The target was the regulatory protein TetR from Bacteroidota.

Target sequence: MTKSQKAILESAKALFWKYGLKKVTVEEICEQADVSKMTFYRRFVNKEHAAEEILEAILEDNLRRYSAIMDEKKPFPEKINEVLKLKHQESKNISKEFINEILTEDGSALSELVEKHTLKSYKVMIADFEKAKKEGWVRKDLKPEFIMDMLGVIRTKMQDEHFLKMFKSIDEAIMELSNFFFYGIFVKR

Starting nanobody, numbered sequentially along the chain: QVQLVESGGGLVQPGGSLRLSCAASGFTVDDYGMGWFRQDPGKEREFVAALKQGTDKTAYADSVKGRFTISRDNAKNTLYLQMNNPKPEDTAVYYCARLPLFSPNLRTAKAHYWGQGTQVTVSS

Co-folded model of the target and the binder:
């Protein structure tokens, strides 16, 4: 990857995260990256193509880091604490505009990418929860169907303006929902 | 690419039966909510039936309850609509659709992936 290509991706990511995909122009990306539009179009068809590449890399990296935590030889509650720290770091600096764009199913290539990664991630997480049930950390009465339904409810809440107004920032809302879910699945004392 | 191909439409007598098929490619039908819709010329598409992802939970329009059955065959990656005791009012183009991931209300889910449609005509 050339210095110019790296500069374009870093510029695009920062602008998309802050303002959302729809409001950002190729001109703005190029100006911030100090490259020409010709340089941009040699690598990318359009800004949506750049967004797909950025988001795919981030989503794959997030799942890889989650799986590395789950592969550690420690008690499951300690692994969950590490996952929550990772999720907090991942949720910083993302705007409501961009969250809404990536969670809204509109038939676009970006939407399909997000849907496919969401399914992949949920299947991995359910397998980890089933293992944790066998090891005695997760309630044996926890139904996989309920997990899927609750993750869908959480996704809906992240698009609910009235819900989001309860919090100072998107990352606070994400962490409240995540803490409620993850600590609600442990074996009771 | 997501692709949905309907088949099995045609002419059927009132009180008879017909089975529509929707062959899917580019995704696994069990992973998504799936639905059947129908449309008369000049009108909006109308909900007929839907099946919740990964479950046997179904929803039906009141006009088809007890007569139509939605199902899927995961081995064939195919959605079905069994149409028993069809009425002339069931005459329409029938469309298969993939519903959005985690659609909490199957009846009102807004689909973005549609098949080309298959004509069902119930003789009067």
């Amino acid at each position: 990857m050339t210095k110019s290509q790296k500069a374009i991706l870093e510029s695009a990511k920062a602008l998309f995260w802050k303002y959302g995909l729809k409001k950002v122009t190729v001109e703005e990306i190029c100006e911030q990256a100090d490259v020409s539009k010709m340089t941009f179009y040699r690598r990318f068809v359009n800004k949506e193509h750049a967004a797909e590449e950025i988001l795919e890399a981030i989503l794959e990296d997030n799942l890889r880091r989650y799986s590395a935590i789950m592969d550690e030889k420690k008690p499951f509650p300690e692994k969950i604490n590490e996952v929550l720290k990772l999720k907090h770091q991942e949720s910083k600096n993302i705007s409501k505009e961009f969250i809404n764009e990536i969670l809204t199913e509109d038939g676009s290539a970006l939407s399909e990418l997000v849907e496919k990664h969401t399914l992949k991630s949920y299947k991995v997480m359910i397998a980890d929860f089933e293992k944790a049930k066998k090891e005695g950390w997760v309630r044996k009465d926890l139904k996989p169907e309920f997990i899927m339904d609750m993750l869908g409810v959480i996704r809906t809440k992240m698009q609910d303006e009235h819900f989001l107004k309860m919090f100072k920032s998107i990352d606070e809302a994400i962490m409240e929902l995540s803490n409620f879910f993850f600590y609600g699945i442990f074996v009771k004392r | 690419q997501v692709q949905l191909v309907e088949s099995g439409g045609g002419l059927v007598q009132p009180g008879g039966s017909l089975r529509l098929s929707c062959a899917a490619s580019g995704f696994t039908v069990d992973d998504y909510g799936m639905g059947w819709f129908r449309q008369d010329p000049g009108k909006e598409r109308e909900f007929v039936a839907a099946l919740k992802q990964g479950t046997d939970k179904t929803a039906y329009a009141d006009s088809v309850k007890g007569r139509f059955t939605i199902s899927r065959d995961n081995a064939k990656n195919t959605l079905y609509l069994q149409m028993n005791n069809p009425k002339p009012e069931d005459t329409a183009v029938y469309y298969c659709a993939r519903l959005p991931l985690f659609s909490p209300n199957l009846r009102t889910a807004k689909a973005h992936y549609w098949g080309q449609g298959t004509q069902v005509t119930v003789s009067s």

All structures and binding outcomes here were computed predictions, with no measurements behind them.

Trial 1 made H112Y in the nanobody's CDR3, where the histidine had hydrogen-bonded to the backbone of target E105 and packed against E105, D106 and G107. Predicted binding was weaker, with no reliable pose. Tyrosine may have fitted this acidic stretch poorly.

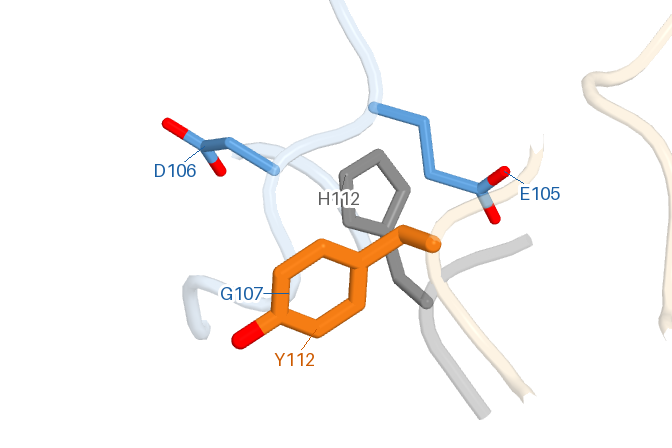
H112Y near target E105, D106 and G107, with the old side chain gray, the new one orange and target residues blue. The close-ups each come from a single predicted structure, whose polar contacts are dashed; only those that persist from model to model count as bonds in the text.

Trial 2 replaced the same histidine with arginine, H112R. The calculation favored it, and it became the running best. Arginine kept the backbone hydrogen bond and the packing on target E105 and D106, while binder K57 gained a salt bridge to target E145. A positive charge probably suited the acidic surroundings.

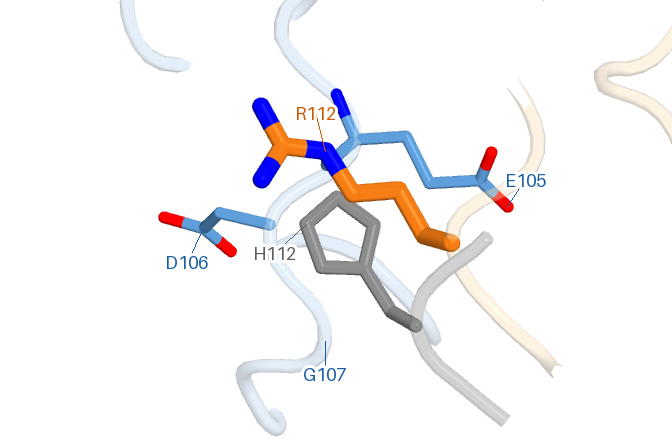
H112R near target E105, D106 and G107.

Trial 3 tested Y32R in CDR1, where tyrosine had packed on target L119. The variant underperformed badly in silico and could not be placed with confidence. A charged side chain was plausibly a poor partner for leucine.

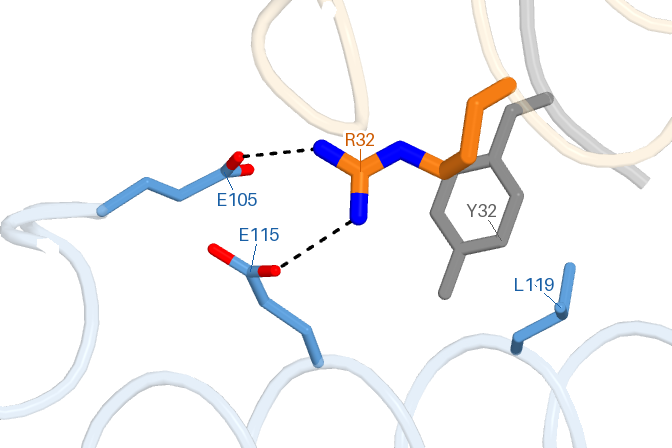
Y32R with target E105, E115 and L119.

Trial 4 combined K57A+Y113F. In CDR2, K57 had formed the salt bridge to target E145, and in CDR3, Y113 had hydrogen-bonded to target E112. Predicted binding was essentially unchanged, so neither substitution was kept. Alanine made no stable contact and phenylalanine lay against target G107. Binder R112 lost its hold on target E105, but binder Y32 gained a hydrogen bond to target E115. The lost interactions appeared dispensable or compensated.

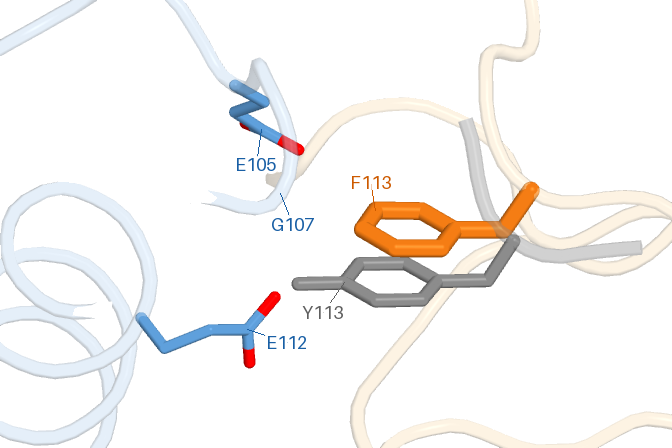
Y113F with target E105, G107 and E112.

Trial 5 paired Y32W+Q53Y, in CDR1 and CDR2, at residues that had rested on target L119 and M148, respectively. The calculation strongly disfavored the pair and gave no dependable pose. The larger rings may have crowded the interface, though neither could be singled out.

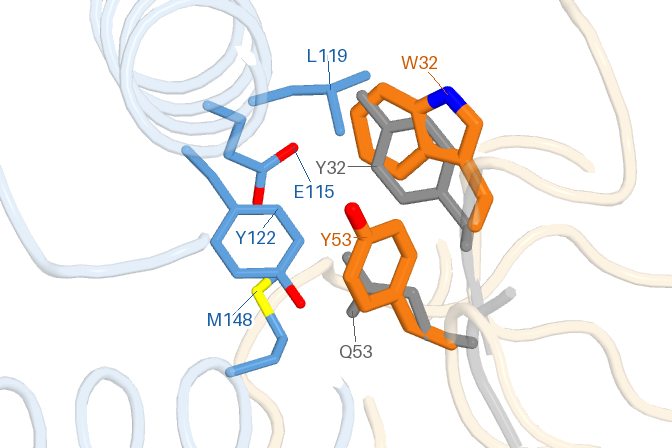
Y32W+Q53Y with target E115, L119, Y122 and M148.

Trial 6 made R98K in CDR3, where arginine had formed a salt bridge with target E112. The predicted effect was negative, and the binding mode became uncertain. Since lysine preserved the charge, arginine's reach or its broad guanidinium group probably mattered.

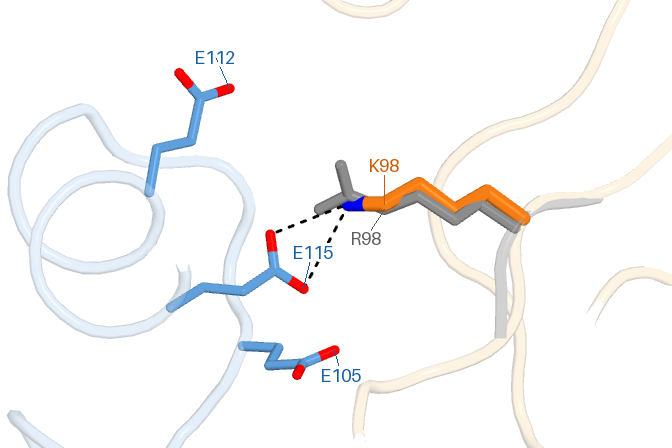
R98K with target E105, E112 and E115.

Trial 7 introduced D31N+Y32F+Y113W. In CDR1, D31 had formed a salt bridge with target K123 and, like Y32, packed on target L119; Y113 had hydrogen-bonded to target E112. Predicted binding was much weaker, without a convincing pose. The lost charge, the missing hydroxyls or tryptophan's bulk could each have contributed.

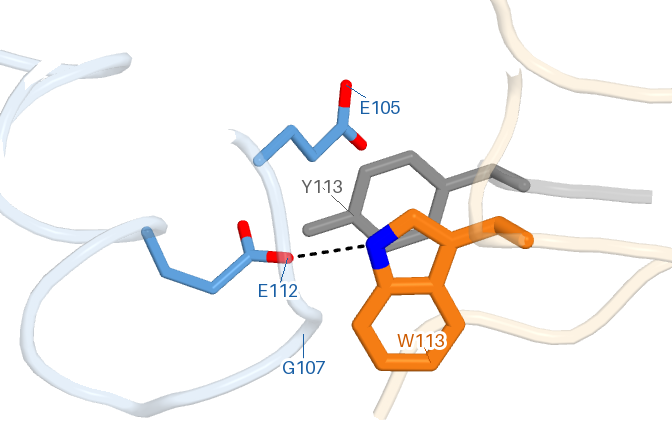
Y113W with target E105, G107 and E112.

Trial 8 returned to the arginine paired with target E112, this time with R98Y. It underperformed the running best by a wide margin in silico, and no pose was trustworthy. Together with the lysine result, this suggested a need for both arginine's charge and its shape.

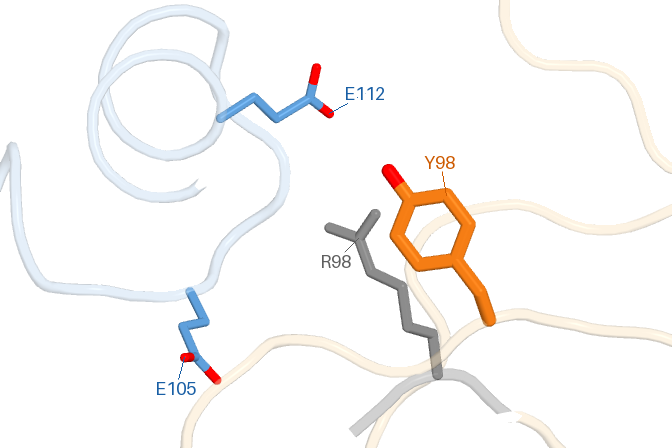
R98Y with target E105 and E112.

Trial 9 placed G54L in CDR2, where glycine had made no lasting target contact. Predicted binding was stronger, and the substitution joined H112R in the running best. Leucine packed on target Y122 and M148, probably covering hydrophobic surface that glycine had left open. Binder K52 also gained contact with target E145.

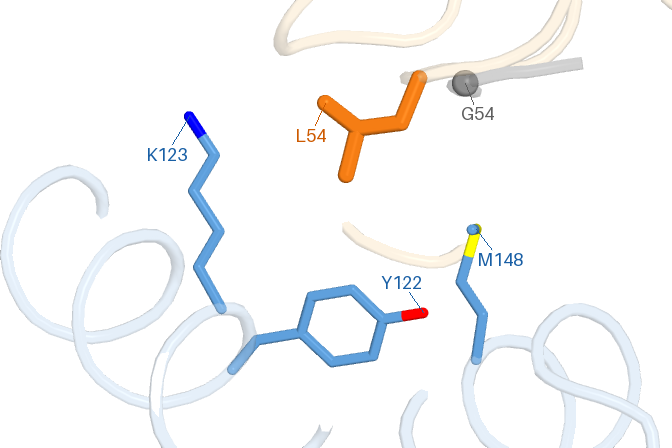
G54L with target Y122, K123 and M148.

Trial 10 applied D31S+Y32F+L101Y. Binder D31 and Y32 had shared target L119, with D31 also paired to K123. In CDR3, L101 had packed on target E115, T118 and L119 and made a backbone hydrogen bond to E105. The predicted effect was strongly negative, leaving no reliable pose. Losing the salt bridge or crowding position 101 might have explained it.

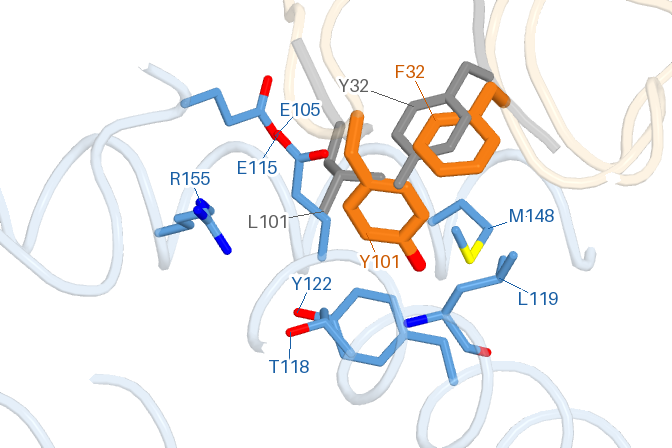
L101Y and Y32F with target residues including E115, T118, L119 and Y122.

Trial 11 changed the same residues around target L119 with D31V+Y32H+L101R. This set was heavily disfavored by the calculation, and its placement was unresolved. It removed the acid facing target K123 and put a charge at a packing position, but the effects could not be separated.

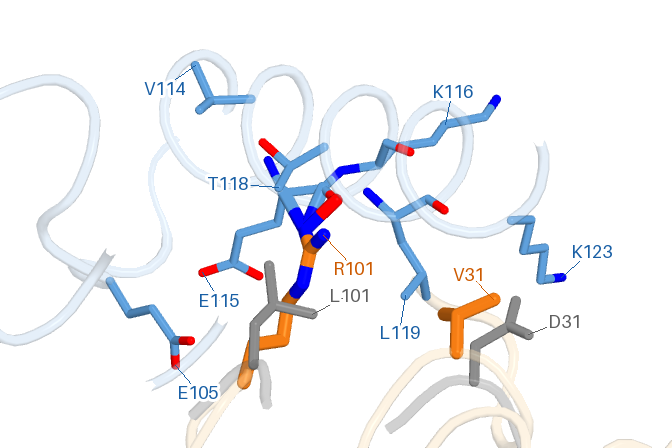
L101R and D31V with target residues including E115, T118, L119 and K123.

Trial 12 altered CDR3 with P100E+P104T+N105D. Binder P100 had only grazed target E105, P104 had packed on target V153, and N105 had made no steady contact. The variant outperformed the running best in silico, and all three substitutions were carried forward.

Binder E100 lightly touched target E115, R155 and Q159, T104 packed on target D149 and G152, and D105 stayed clear. Binder R112 gained hydrogen bonds to target S111 and the L103 backbone, plus a salt bridge to D106, while binder L101 lost target E105 and L119. Removing the prolines may have let the loop resettle, but no single substitution could be credited.

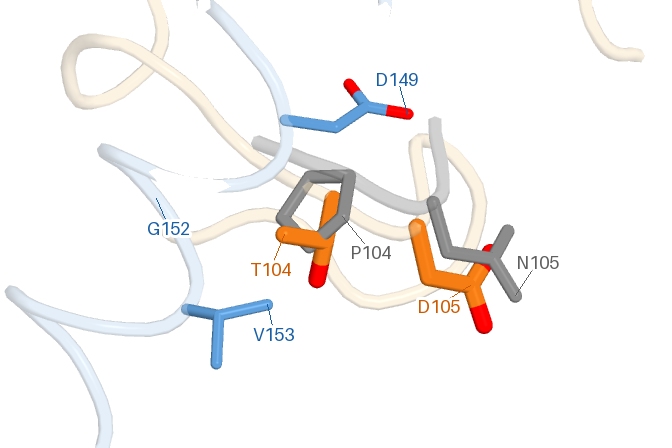
P104T and N105D with target D149, G152 and V153.

Trial 13 made L101W, where leucine now packed on target E115 and T118. Predicted binding was far weaker. Tryptophan extended its contacts to target L119, Y122, M148 and L151, but binder F102 lost Y122 and M148, and binder E100 came close to the like-charged target E115. The large ring apparently displaced its neighbor, so a wider reach brought no benefit.

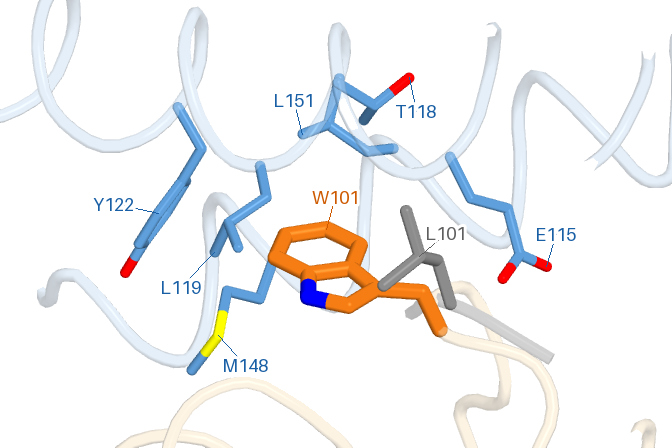
L101W with target E115, T118, L119, Y122, M148 and L151.

Trial 14 combined D31E+E100D+R112L. Binder D31 had contacted target L119 and K123, and E100 had brushed target E115, R155 and Q159. Binder R112 had made salt bridges to target D106 and E115 and hydrogen bonds to L103 and S111. The calculation strongly disfavored the variant and found no credible pose. Leucine could not replace arginine's polar interactions, a likely cost, although the altered lengths of the acids may also have mattered.

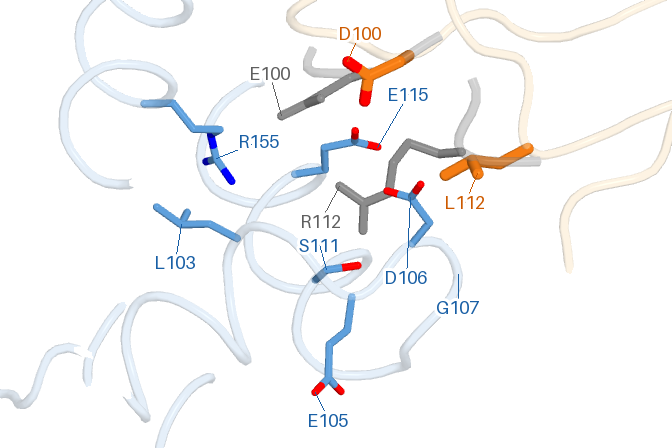
R112L and E100D with target residues including L103, D106, S111, E115 and R155.

Trial 15 tested Y113P, where tyrosine had packed on target G107 and E112 and hydrogen-bonded to the latter. The predicted effect was large and negative. Proline made no stable contact, and binder R112 lost its hydrogen bond to target L103. Since phenylalanine had been tolerated in trial 4, the missing ring or proline's backbone constraint seemed a likelier cause than the missing hydroxyl.

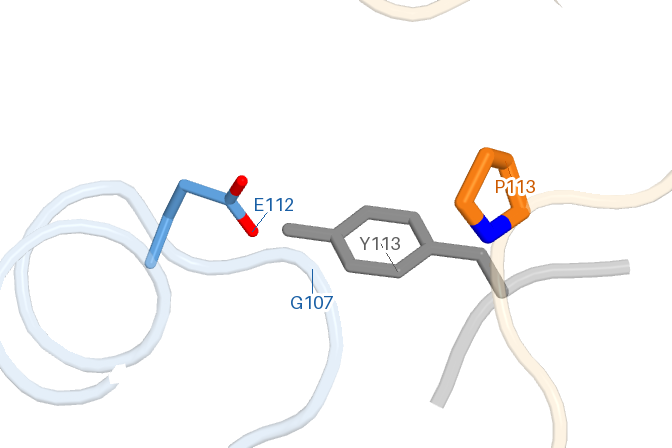
Y113P with target G107 and E112.

Trial 16 paired L101I+T104P, the latter restoring the starting proline. Binder L101 had packed on target E115 and T118, and T104 on target D149 and G152. Predicted binding was stronger, and both substitutions were kept. Isoleucine added packing on target L119 and R155 and a backbone hydrogen bond to E115, while proline only skimmed target G152 and V153. Isoleucine's fit was a plausible cause, but it was never tested alone.

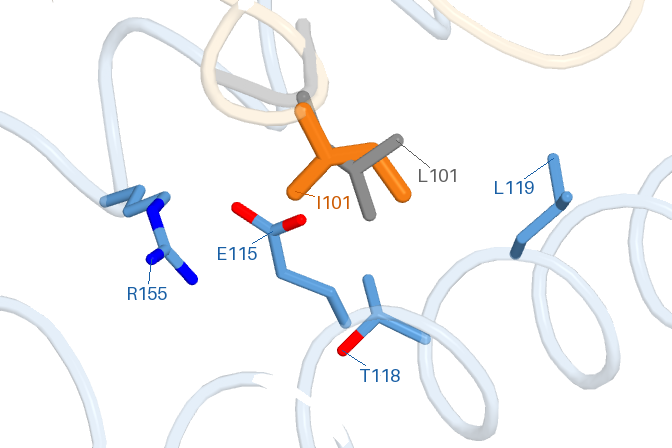
L101I with target E115, T118, L119 and R155.

The best design overall carried G54L+P100E+L101I+N105D+H112R. It far outperformed the starting nanobody in silico, and its interface was predicted with confidence.

Final sequence: QVQLVESGGGLVQPGGSLRLSCAASGFTVDDYGMGWFRQDPGKEREFVAALKQLTDKTAYADSVKGRFTISRDNAKNTLYLQMNNPKPEDTAVYYCARLEIFSPDLRTAKARYWGQGTQVTVSS

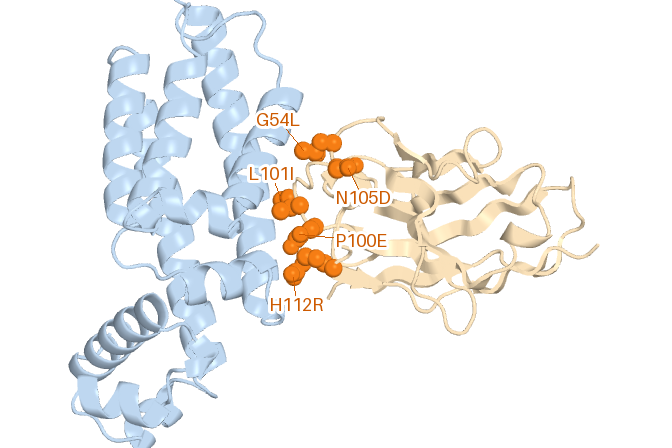
The final complex, with the target pale blue, the nanobody pale orange and side chains that differ from the start as orange spheres.

The predictions favored hydrophobic packing on the target's helices, flanked by complementary charges. Binder I101 and F102 formed the core, together covering target T118, L119, Y122, M148 and L151, with binder Y32 on L119 and L54 on Y122. Medium-sized aliphatic side chains suited positions 54 and 101.

Around that core, the calculation favored arginines at binder 98 and 112, facing the acidic patch of target E112 and E115, and an aromatic ring at binder 113. Binder D31 paired with target K123, E100 with target R155 and K52 with target D149, although none of these was tested alone. The salt bridge from binder K57 to target E145 appeared less important.

The substitutions to avoid, by these predictions, were tryptophan at 101, proline at 113, tyrosine at 112, arginine at 32, and lysine or tyrosine at 98. Every variant that altered binder D31 or Y32 was strongly disfavored, though most carried other changes too.